The binder covers a stretch of β-sheet and neighbouring loops on its target, a FimD/PapC C-terminal domain-containing protein from Enterobacterales. This surface offers an exposed strand edge for backbone pairing, beside a mix of hydrophobic and polar side chains.

Target sequence: MDGNVIKVAPTRGAISKVIFDVRKGYNFLVSLQYQEKPIKFGTVVVNDSGKNISIVNDDSTVYLTGVKPNSSYTVNIDKDKLCKFSIKYDENDKMKNINKVNVACQ

The starting minibinder, 74 residues long: NNESLSIFIEFEIKGKKAFVQVILLENGTLLILINAKKSLKLDKKALEEIKKIVRILMKDYSKAPIKIKIKYED

Folding the sequences together gives this model.
């Protein structure tokens, strides 16, 4: 029963299977800078473990939580294009509910 | 109280995948971001089911207002 998969009854609703990943921690609102180009809304962001963990929002922004110091992420821009970015912060700093940063995705 | 939850969901609708991220915003709103193919066309009933699942997963925030943003792609 426990885990990150919930099976939904397929005979009533549109949704037949749910896979989820729950993260706790400080929220980072990351504005990604990629070659002076917008990153398409809906682009998936992957962590170092290869897990899909976020969706790029409007204006090339990404909400992340559970961010550890010196965290790295990959953005799958296109089938054969990707860029990477890192989040660095000092654990001794006071953290807000949402920490806003601008980061280059290279 | 500086920590929050974020949930990334992949679910299957009529054999097609949709990606959903749920974020608790500073103002207490649950923001639901959805990426889905245009052919999927999430109707009102499907969106209500998504909200219901989100309420279950985010049970501590079951009364929070919900905002949904959908990007349909070909």
């Amino acid at each position: 029963m426990d885990g990150n998969v919930i099976k939904v009854a397929p005979t009533r609703g549109a949704i037949s299977k749910v896979i989820f990943d729950v993260r706790k921690g400080y929220n980072f609102l990351v504005s990604l800078q990629y070659q002076e180009k917008p990153i398409k809304f809906g682009t998936v962001v992957v962590n170092d473990s290869g897990k899909n963990i976020s969706i790029v929002n409007d204006d090339s922004t990404v909400y992340l939580t559970g961010v550890k110091p010196n965290s790295s992420y990959t953005v799958n821009i296109d089938k054969d294009k990707l860029c990477k970015f890192s989040i660095k912060y000092d654990e001794n700093d006071k953290m807000k509910n949402i920490n806003k940063v601008n980061v280059a995705c290279q | 109280n500086n920590e929050s939850l974020s949930i990334f969901i992949e679910f299957e609708i009529k054999g097609k995948k949709a990606f959903v991220q749920v974020i608790l915003l500073e103002n207490g709103t649950l923001l639901i971001l959805i990426n889905a193919k245009k052919s999927l066309k999430l109707d009102k009933k499907a969106l209500e089911e998504i909200k219901k699942i989100v309420r279950i997963l985010m049970k501590d925030y079951s009364k929070a207002p919900i905002k949904i943003k959908i990007k349909y792609e070909d």

Nothing here is measured: the structures are computed, and each effect on binding is a prediction drawn from the modelled interface. Each round changes the parent, the best design so far. Residues belong to the binder unless marked as the target's.

## Round 1: Glu26→Leu

Loop residue Glu26 rests against target Ile98. Would Glu26→Leu hurt how the binder sticks? Yes, it's predicted to hurt, and the parent stays. The variant cannot be placed reliably, but this loop position may prefer a charged side chain.

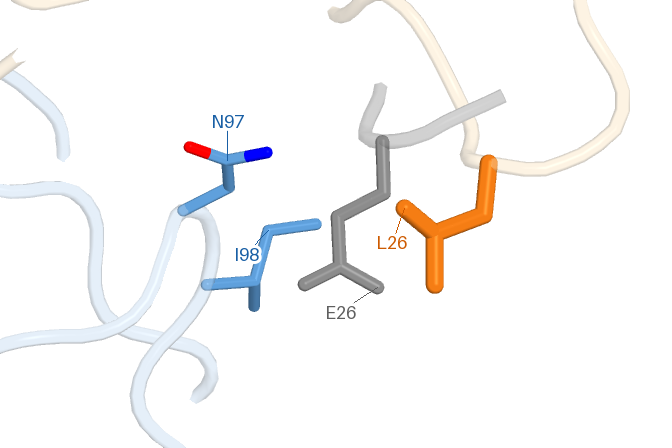
Glu26→Leu near target Asn97 and Ile98, with the old side chain gray, the new one orange and target residues blue. Dashes in these pictures mark polar contacts in a single prediction; the description keeps to bonds found in a majority of the models.

## Round 2: Leu24→Met/Glu26→Tyr

Leu24, on strand 2, has no consistent target contact, while Glu26 meets target Ile98. Does Leu24→Met/Glu26→Tyr compromise recognition? Yes, predicted recognition suffers. No dependable binding mode emerges, and neither substitution can be blamed alone.

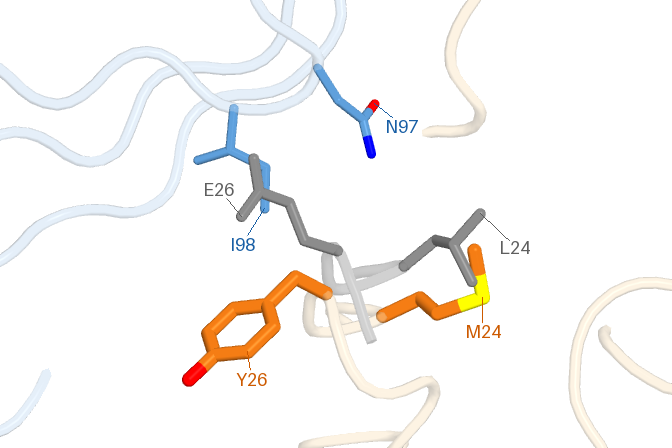
Leu24→Met/Glu26→Tyr with target Asn97 and Ile98.

## Round 3: Ser4→Pro

Ser4, in the N-terminal loop, shares a backbone hydrogen bond with target Gly25. After Ser4→Pro, does the binder bind more or less avidly? Far more avidly, the prediction says, and this becomes the parent.

Pro4 takes over from Ser6 against target Thr65, and the backbones of Glu3 and Leu5 bond to target Asn27, though Phe8 loses its backbone bond to target Asp21. Proline's ring restricts the backbone, which probably holds the loop in a shape that suits this surface.

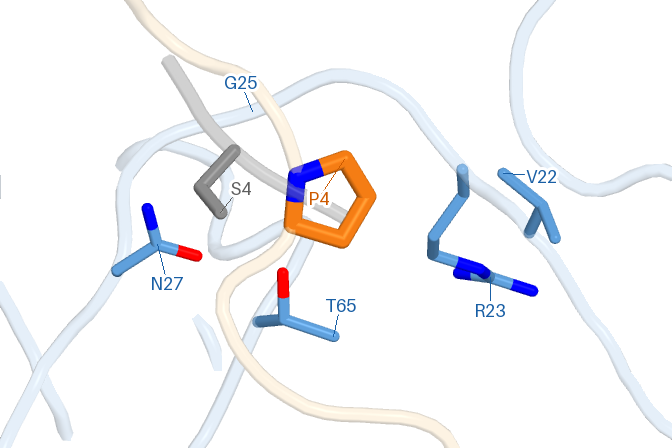
Ser4→Pro with target Val22, Arg23, Gly25, Asn27 and Thr65.

## Round 4: Ile34→Trp

Ile34, on strand 3, only grazes target Ile55. Would Ile34→Trp be a gain or a loss for binding? A large predicted loss. Tryptophan finds no lasting target contact, and Ile7 comes away from target Phe20. The bulky ring may distort the binder's own packing.

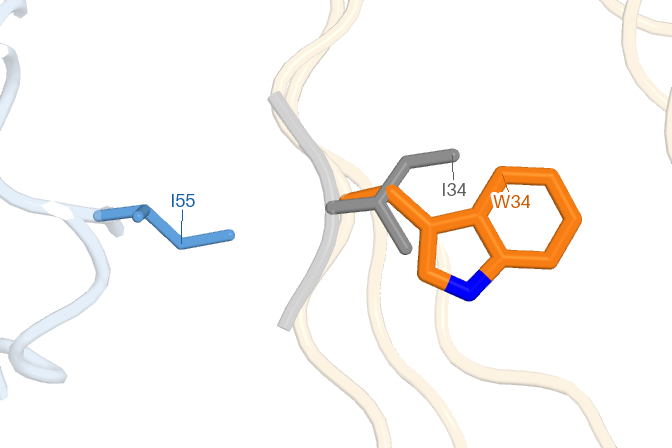
Ile34→Trp near target Ile55.

## Round 5: Gln21→Met

Gln21, on strand 2, hydrogen-bonds to target Ser54 and the backbone of target Ile55 and Tyr63. Would Gln21→Met weaken the binder's hold? Yes, it's predicted to weaken it badly, leaving the placement uncertain. Methionine is similar in size, so the missing amide is the likely cause.

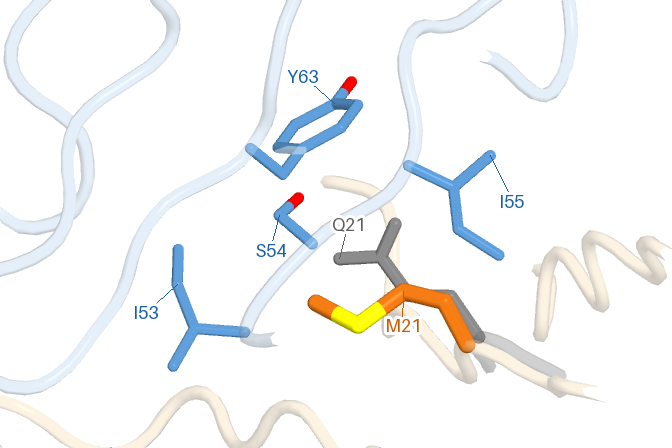
Gln21→Met with target Ile53, Ser54, Ile55 and Tyr63.

## Round 6: Gln21→Tyr/Asn35→Met

Alongside Gln21's network, Asn35 on strand 3 bonds to the backbone of target Gly42 and touches target Val44. Does Gln21→Tyr/Asn35→Met compromise recognition? Yes, severely in the prediction, with no trustworthy arrangement of the complex. Removing two hydrogen-bonding amides plausibly explains this, though their shares can't be separated.

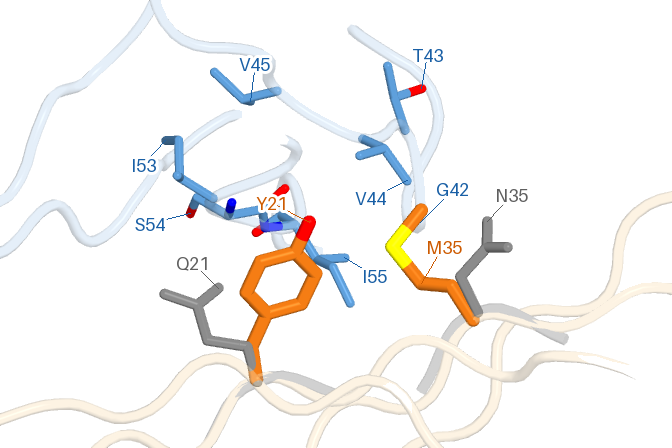
Gln21→Tyr/Asn35→Met laid onto the parent's pose, near target Gly42, Val44, Ser54 and Ile55.

## Round 7: Phe8→His

Phe8, on strand 1, lies across target Asn52 through Ile55. After Phe8→His, is binding more or less avid? Much less, as modelled. His8 makes a backbone bond to target Asp21 but leaves that patch, where Phe19 gains contacts. The smaller, more polar ring is probably a poor partner for the target's two isoleucines.

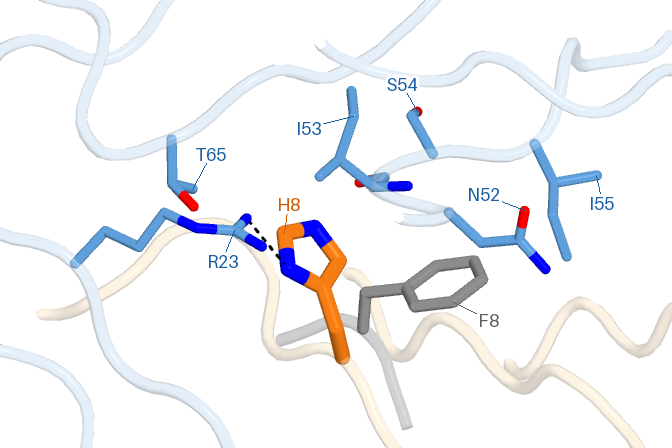
Phe8→His with target Arg23, Asn52 through Ile55, and Thr65.

## Round 8: Leu33→Val

Leu33, on strand 3, presses against target Ile55 and Asn57. Would Leu33→Val be a gain or a loss? A heavy loss in computed binding. Valine keeps target Ile55 but trades target Asn57 for Phe41, suggesting that leucine's longer reach matters.

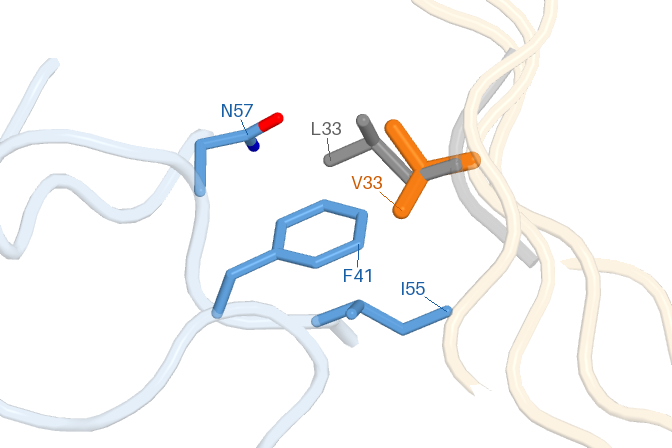
Leu33→Val with target Phe41, Ile55 and Asn57.

## Round 9: Leu57→Met

Leu57, on the helix, leans on target Phe20. Would Leu57→Met hurt binding? Yes, it's expected to. Methionine still meets that ring, but hydrogen bonds to target Ala14, Ser16 and Asn27 disappear elsewhere. A more flexible side chain may seat the binder less precisely.

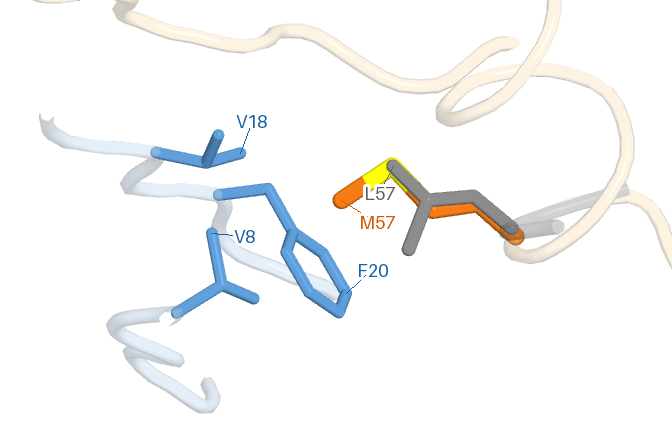
Leu57→Met with target Val8, Val18 and Phe20.

## Round 10: Ile9→Glu

Ile9 touches target Phe20 from strand 1. Does Ile9→Glu compromise recognition? Yes, predicted recognition falls sharply. Glutamate bonds to the backbone of target Phe20 and Asp21, but Pro4 and Leu5 lose contacts. The new bonds probably can't repay the cost of putting a charge in a hydrophobic spot.

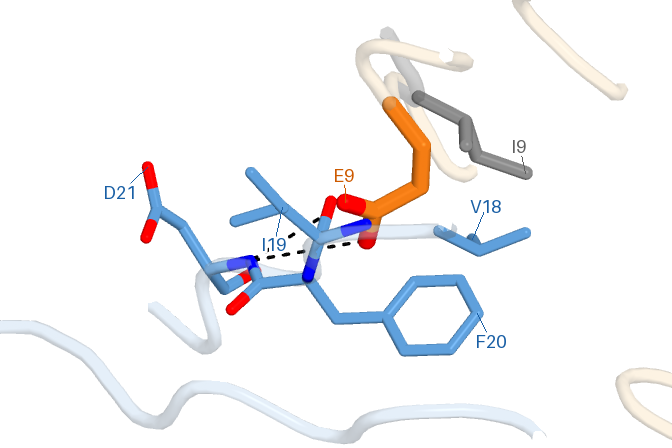
Ile9→Glu with target Val18, Ile19, Phe20 and Asp21.

## Round 11: Leu57→Ile

The parent still has Leu57 against target Phe20. After Leu57→Ile, does it bind more or less avidly? Far less avidly, by prediction. The local contact survives, but Pro4 leaves target Thr65 and Leu5 loses its bond to target Asn27. Isoleucine branches nearer the backbone, and with methionine also faring poorly, leucine's particular shape seems to matter.

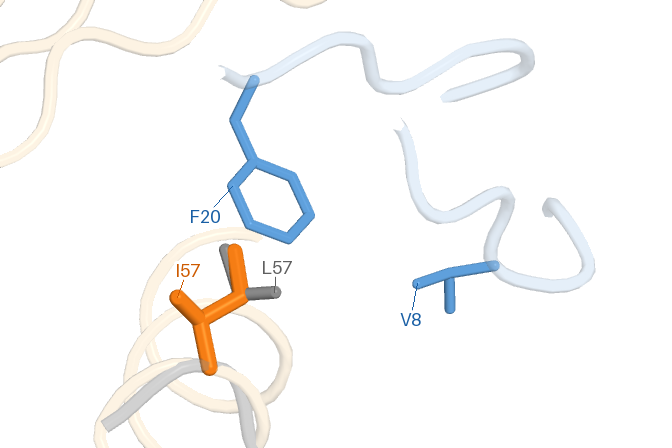
Leu57→Ile with target Val8 and Phe20.

## Round 12: Glu12→Gln

Glu12, on strand 1, pairs backbones with target Ser16 and Lys17, and its side chain also bonds to that serine. Would Glu12→Gln be a gain or a loss? A large modelled loss. Glutamine keeps the pairing but drops the side-chain bond. A negative charge may also suit the target's neighbouring lysine.

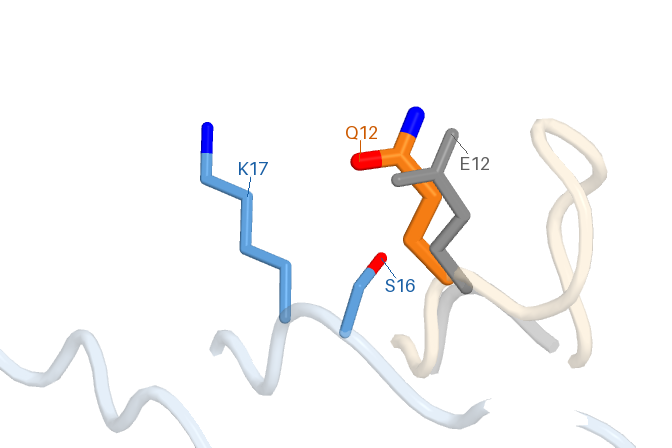
Glu12→Gln with target Ser16 and Lys17.

## Round 13: Pro4→Tyr

Pro4 sits against target Thr65. Would Pro4→Tyr hurt how the binder sticks? Yes, it's predicted to hurt a lot. Tyrosine reaches target Asn27 and Ile98, but Glu3 and Leu5 lose their bonds to that asparagine. This fits the idea that proline positions its neighbours.

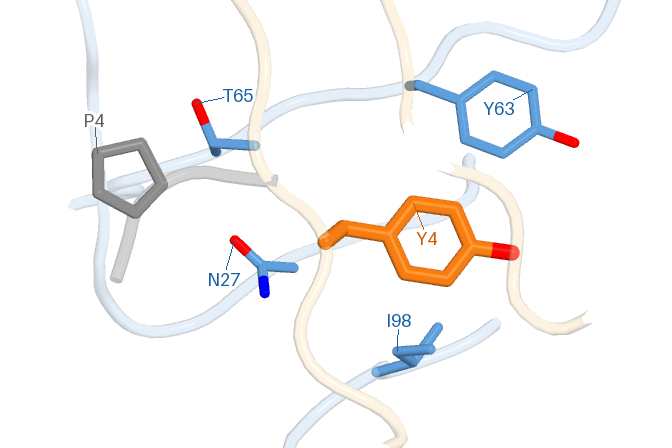
Pro4→Tyr, with the parent laid onto the new pose, near target Asn27, Tyr63, Thr65 and Ile98.

## Round 14: Ser62→Pro

Ser62 lies in a loop with no regular target contact. Does Ser62→Pro compromise recognition? No, predicted recognition improves, and the substitution carries forward. Pro62 also stays clear of the target, while Leu25 gains contact with target Tyr63. The effect seems indirect, and the contacts don't show how it arises.

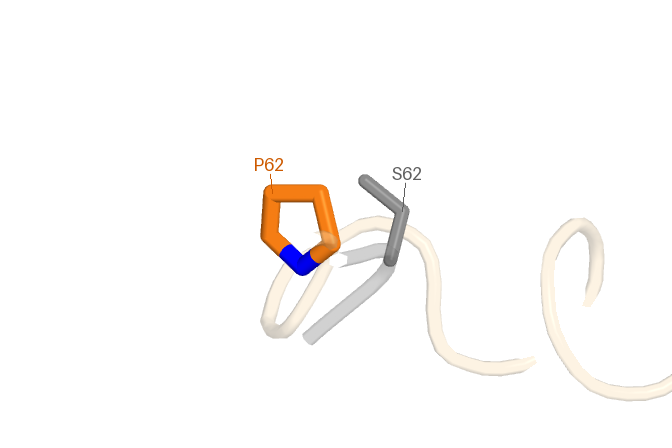
Ser62→Pro, with no target residue close enough to draw.

## Round 15: Ile23→Val

Ile23, on strand 2, meets target Tyr63. After Ile23→Val, is binding more or less avid? Apparently neither: computed binding is about the same, and the parent stays. Valine reaches the same ring, so the extra carbon looks dispensable.

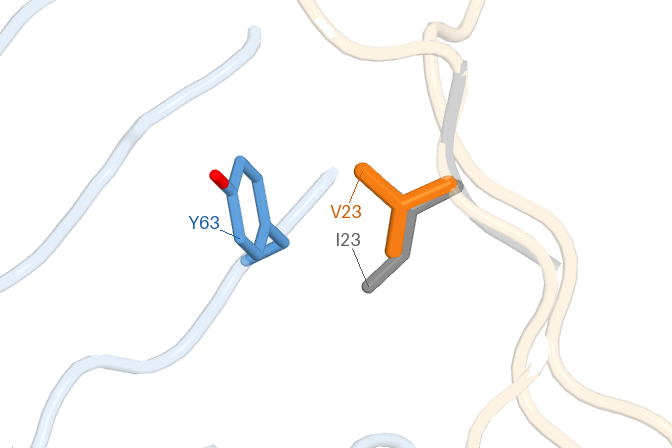
Ile23→Val beside target Tyr63.

## Round 16: Phe11→Ile/Val54→Ala

Phe11, on strand 1, covers target Ile15 and Val18, while helix residue Val54 has no stable target contact. Would Phe11→Ile/Val54→Ala be a gain or a loss? A predicted gain, and both enter the parent.

Ile11 keeps the same partners, Glu26 gains contact with target Ile98, and Gln21 loses its packing against target Ile55. Smaller side chains may let the helix and sheet settle better, but neither substitution earns the credit alone.

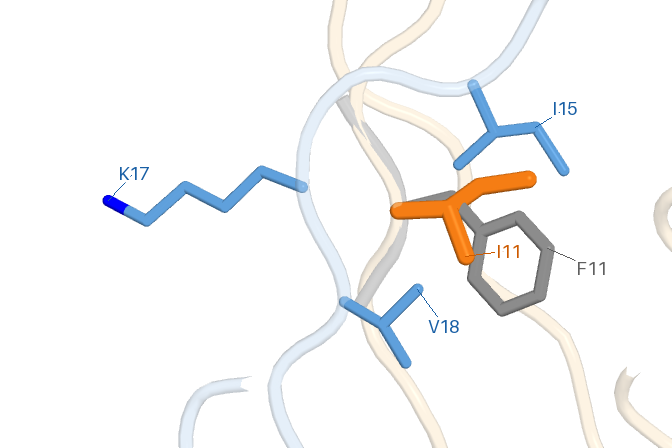
Phe11→Ile with target Ile15, Lys17 and Val18.

## Round 17: Ile11→Trp

Ile11 now rests on target Ile15 and Val18. Would Ile11→Trp hurt binding? Yes, it's predicted to. Tryptophan keeps both partners, but Glu12 loses its side-chain bond to target Ser16 and its packing against target Lys17. The large ring may crowd the paired strands.

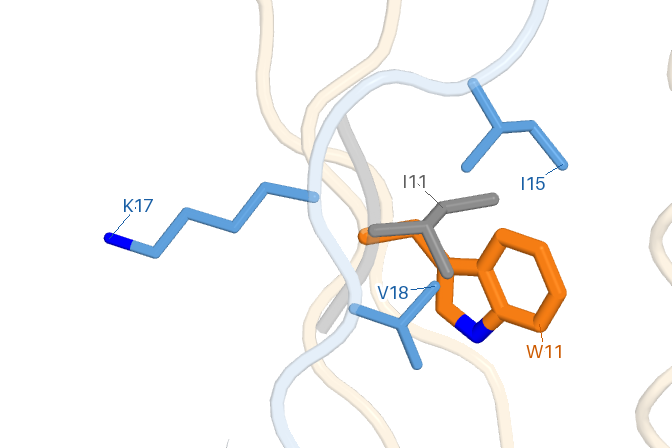
Ile11→Trp with target Ile15, Lys17 and Val18.

## Round 18: Ile11→Val

Starting from those same two contacts, does Ile11→Val compromise recognition? No, modelled recognition is essentially unaffected, and the parent keeps Ile11. Valine touches only target Ile15, suggesting that a compact hydrophobic residue is enough.

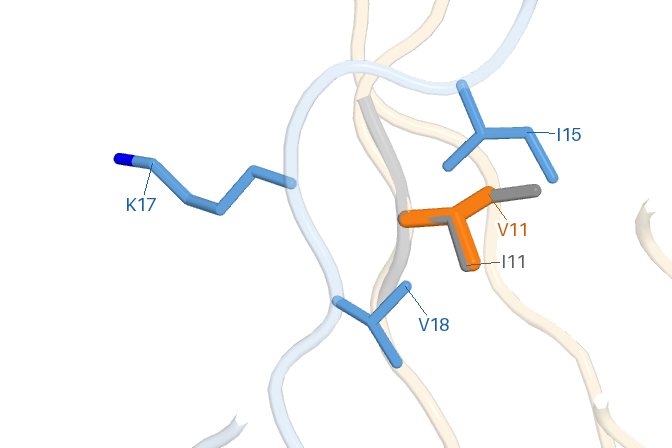
Ile11→Val with target Ile15, Lys17 and Val18.

## Round 19: Pro62→Ala

Pro62 sits away from the target. After Pro62→Ala, does the binder bind more or less avidly? Apparently neither: predicted binding looks unchanged, so proline stays. Alanine also lacks a consistent target contact, and Glu26 slips off target Ile98. The earlier gain may therefore owe more to removing serine than to proline's rigidity.

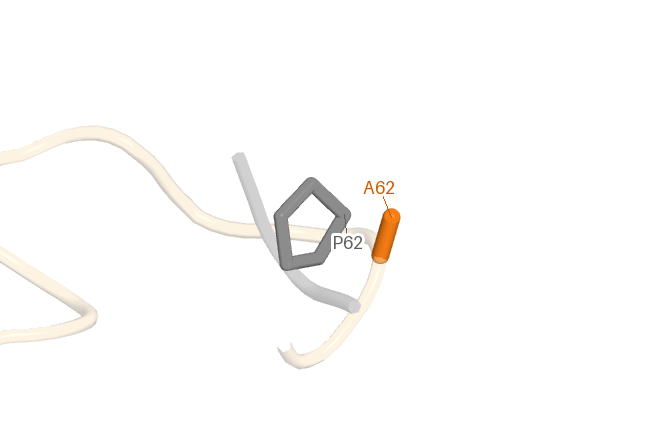
Pro62→Ala, with no target residue close enough to draw.

## What this target wants

The best design comes from round 16 and carries Ser4→Pro/Phe11→Ile/Val54→Ala/Ser62→Pro. It is predicted to bind far better than the start, with a confidently modelled interface.

Its sequence: NNEPLSIFIEIEIKGKKAFVQVILLENGTLLILINAKKSLKLDKKALEEIKKIARILMKDYPKAPIKIKIKYED

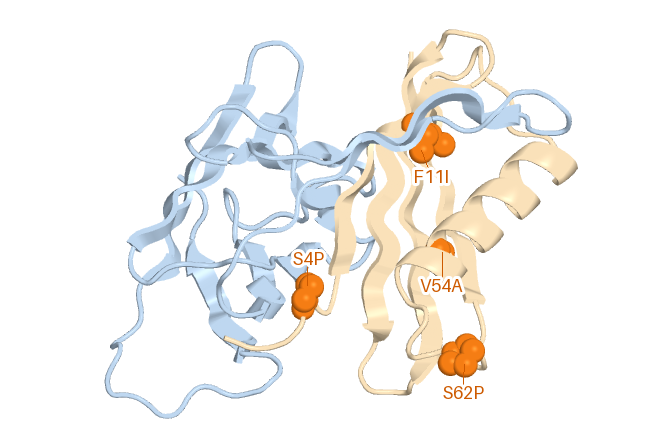
The final complex, with the target pale blue, the binder pale orange and side chains that differ from the start as orange spheres.

The predictions favor a binder strand that pairs with target Ser16, Lys17 and Ile19, supported by well-fitted hydrophobic side chains. That means Phe8 over target Asn52 through Ile55, Ile9 and Leu57 on target Phe20, and Leu33 against target Ile55 and Asn57. Either isoleucine or valine serves at position 11, against target Ile15, and at position 23, against target Tyr63.

They also favor specific polar partners: Gln21's amide at target Ser54 and nearby backbone, Glu12's carboxylate at target Ser16, and Glu26, which forms a salt bridge with target Lys100 in the final model. Proline is preferred at position 4, where the loop meets target Asn27 and Thr65, and proline or alanine at position 62.

The changes to avoid, on these predictions, are tryptophan at 11 or 34, polar replacements at 8 or 9, reshaping the leucines at 33 or 57, and giving up the polar chemistry of Glu12, Gln21 or Glu26.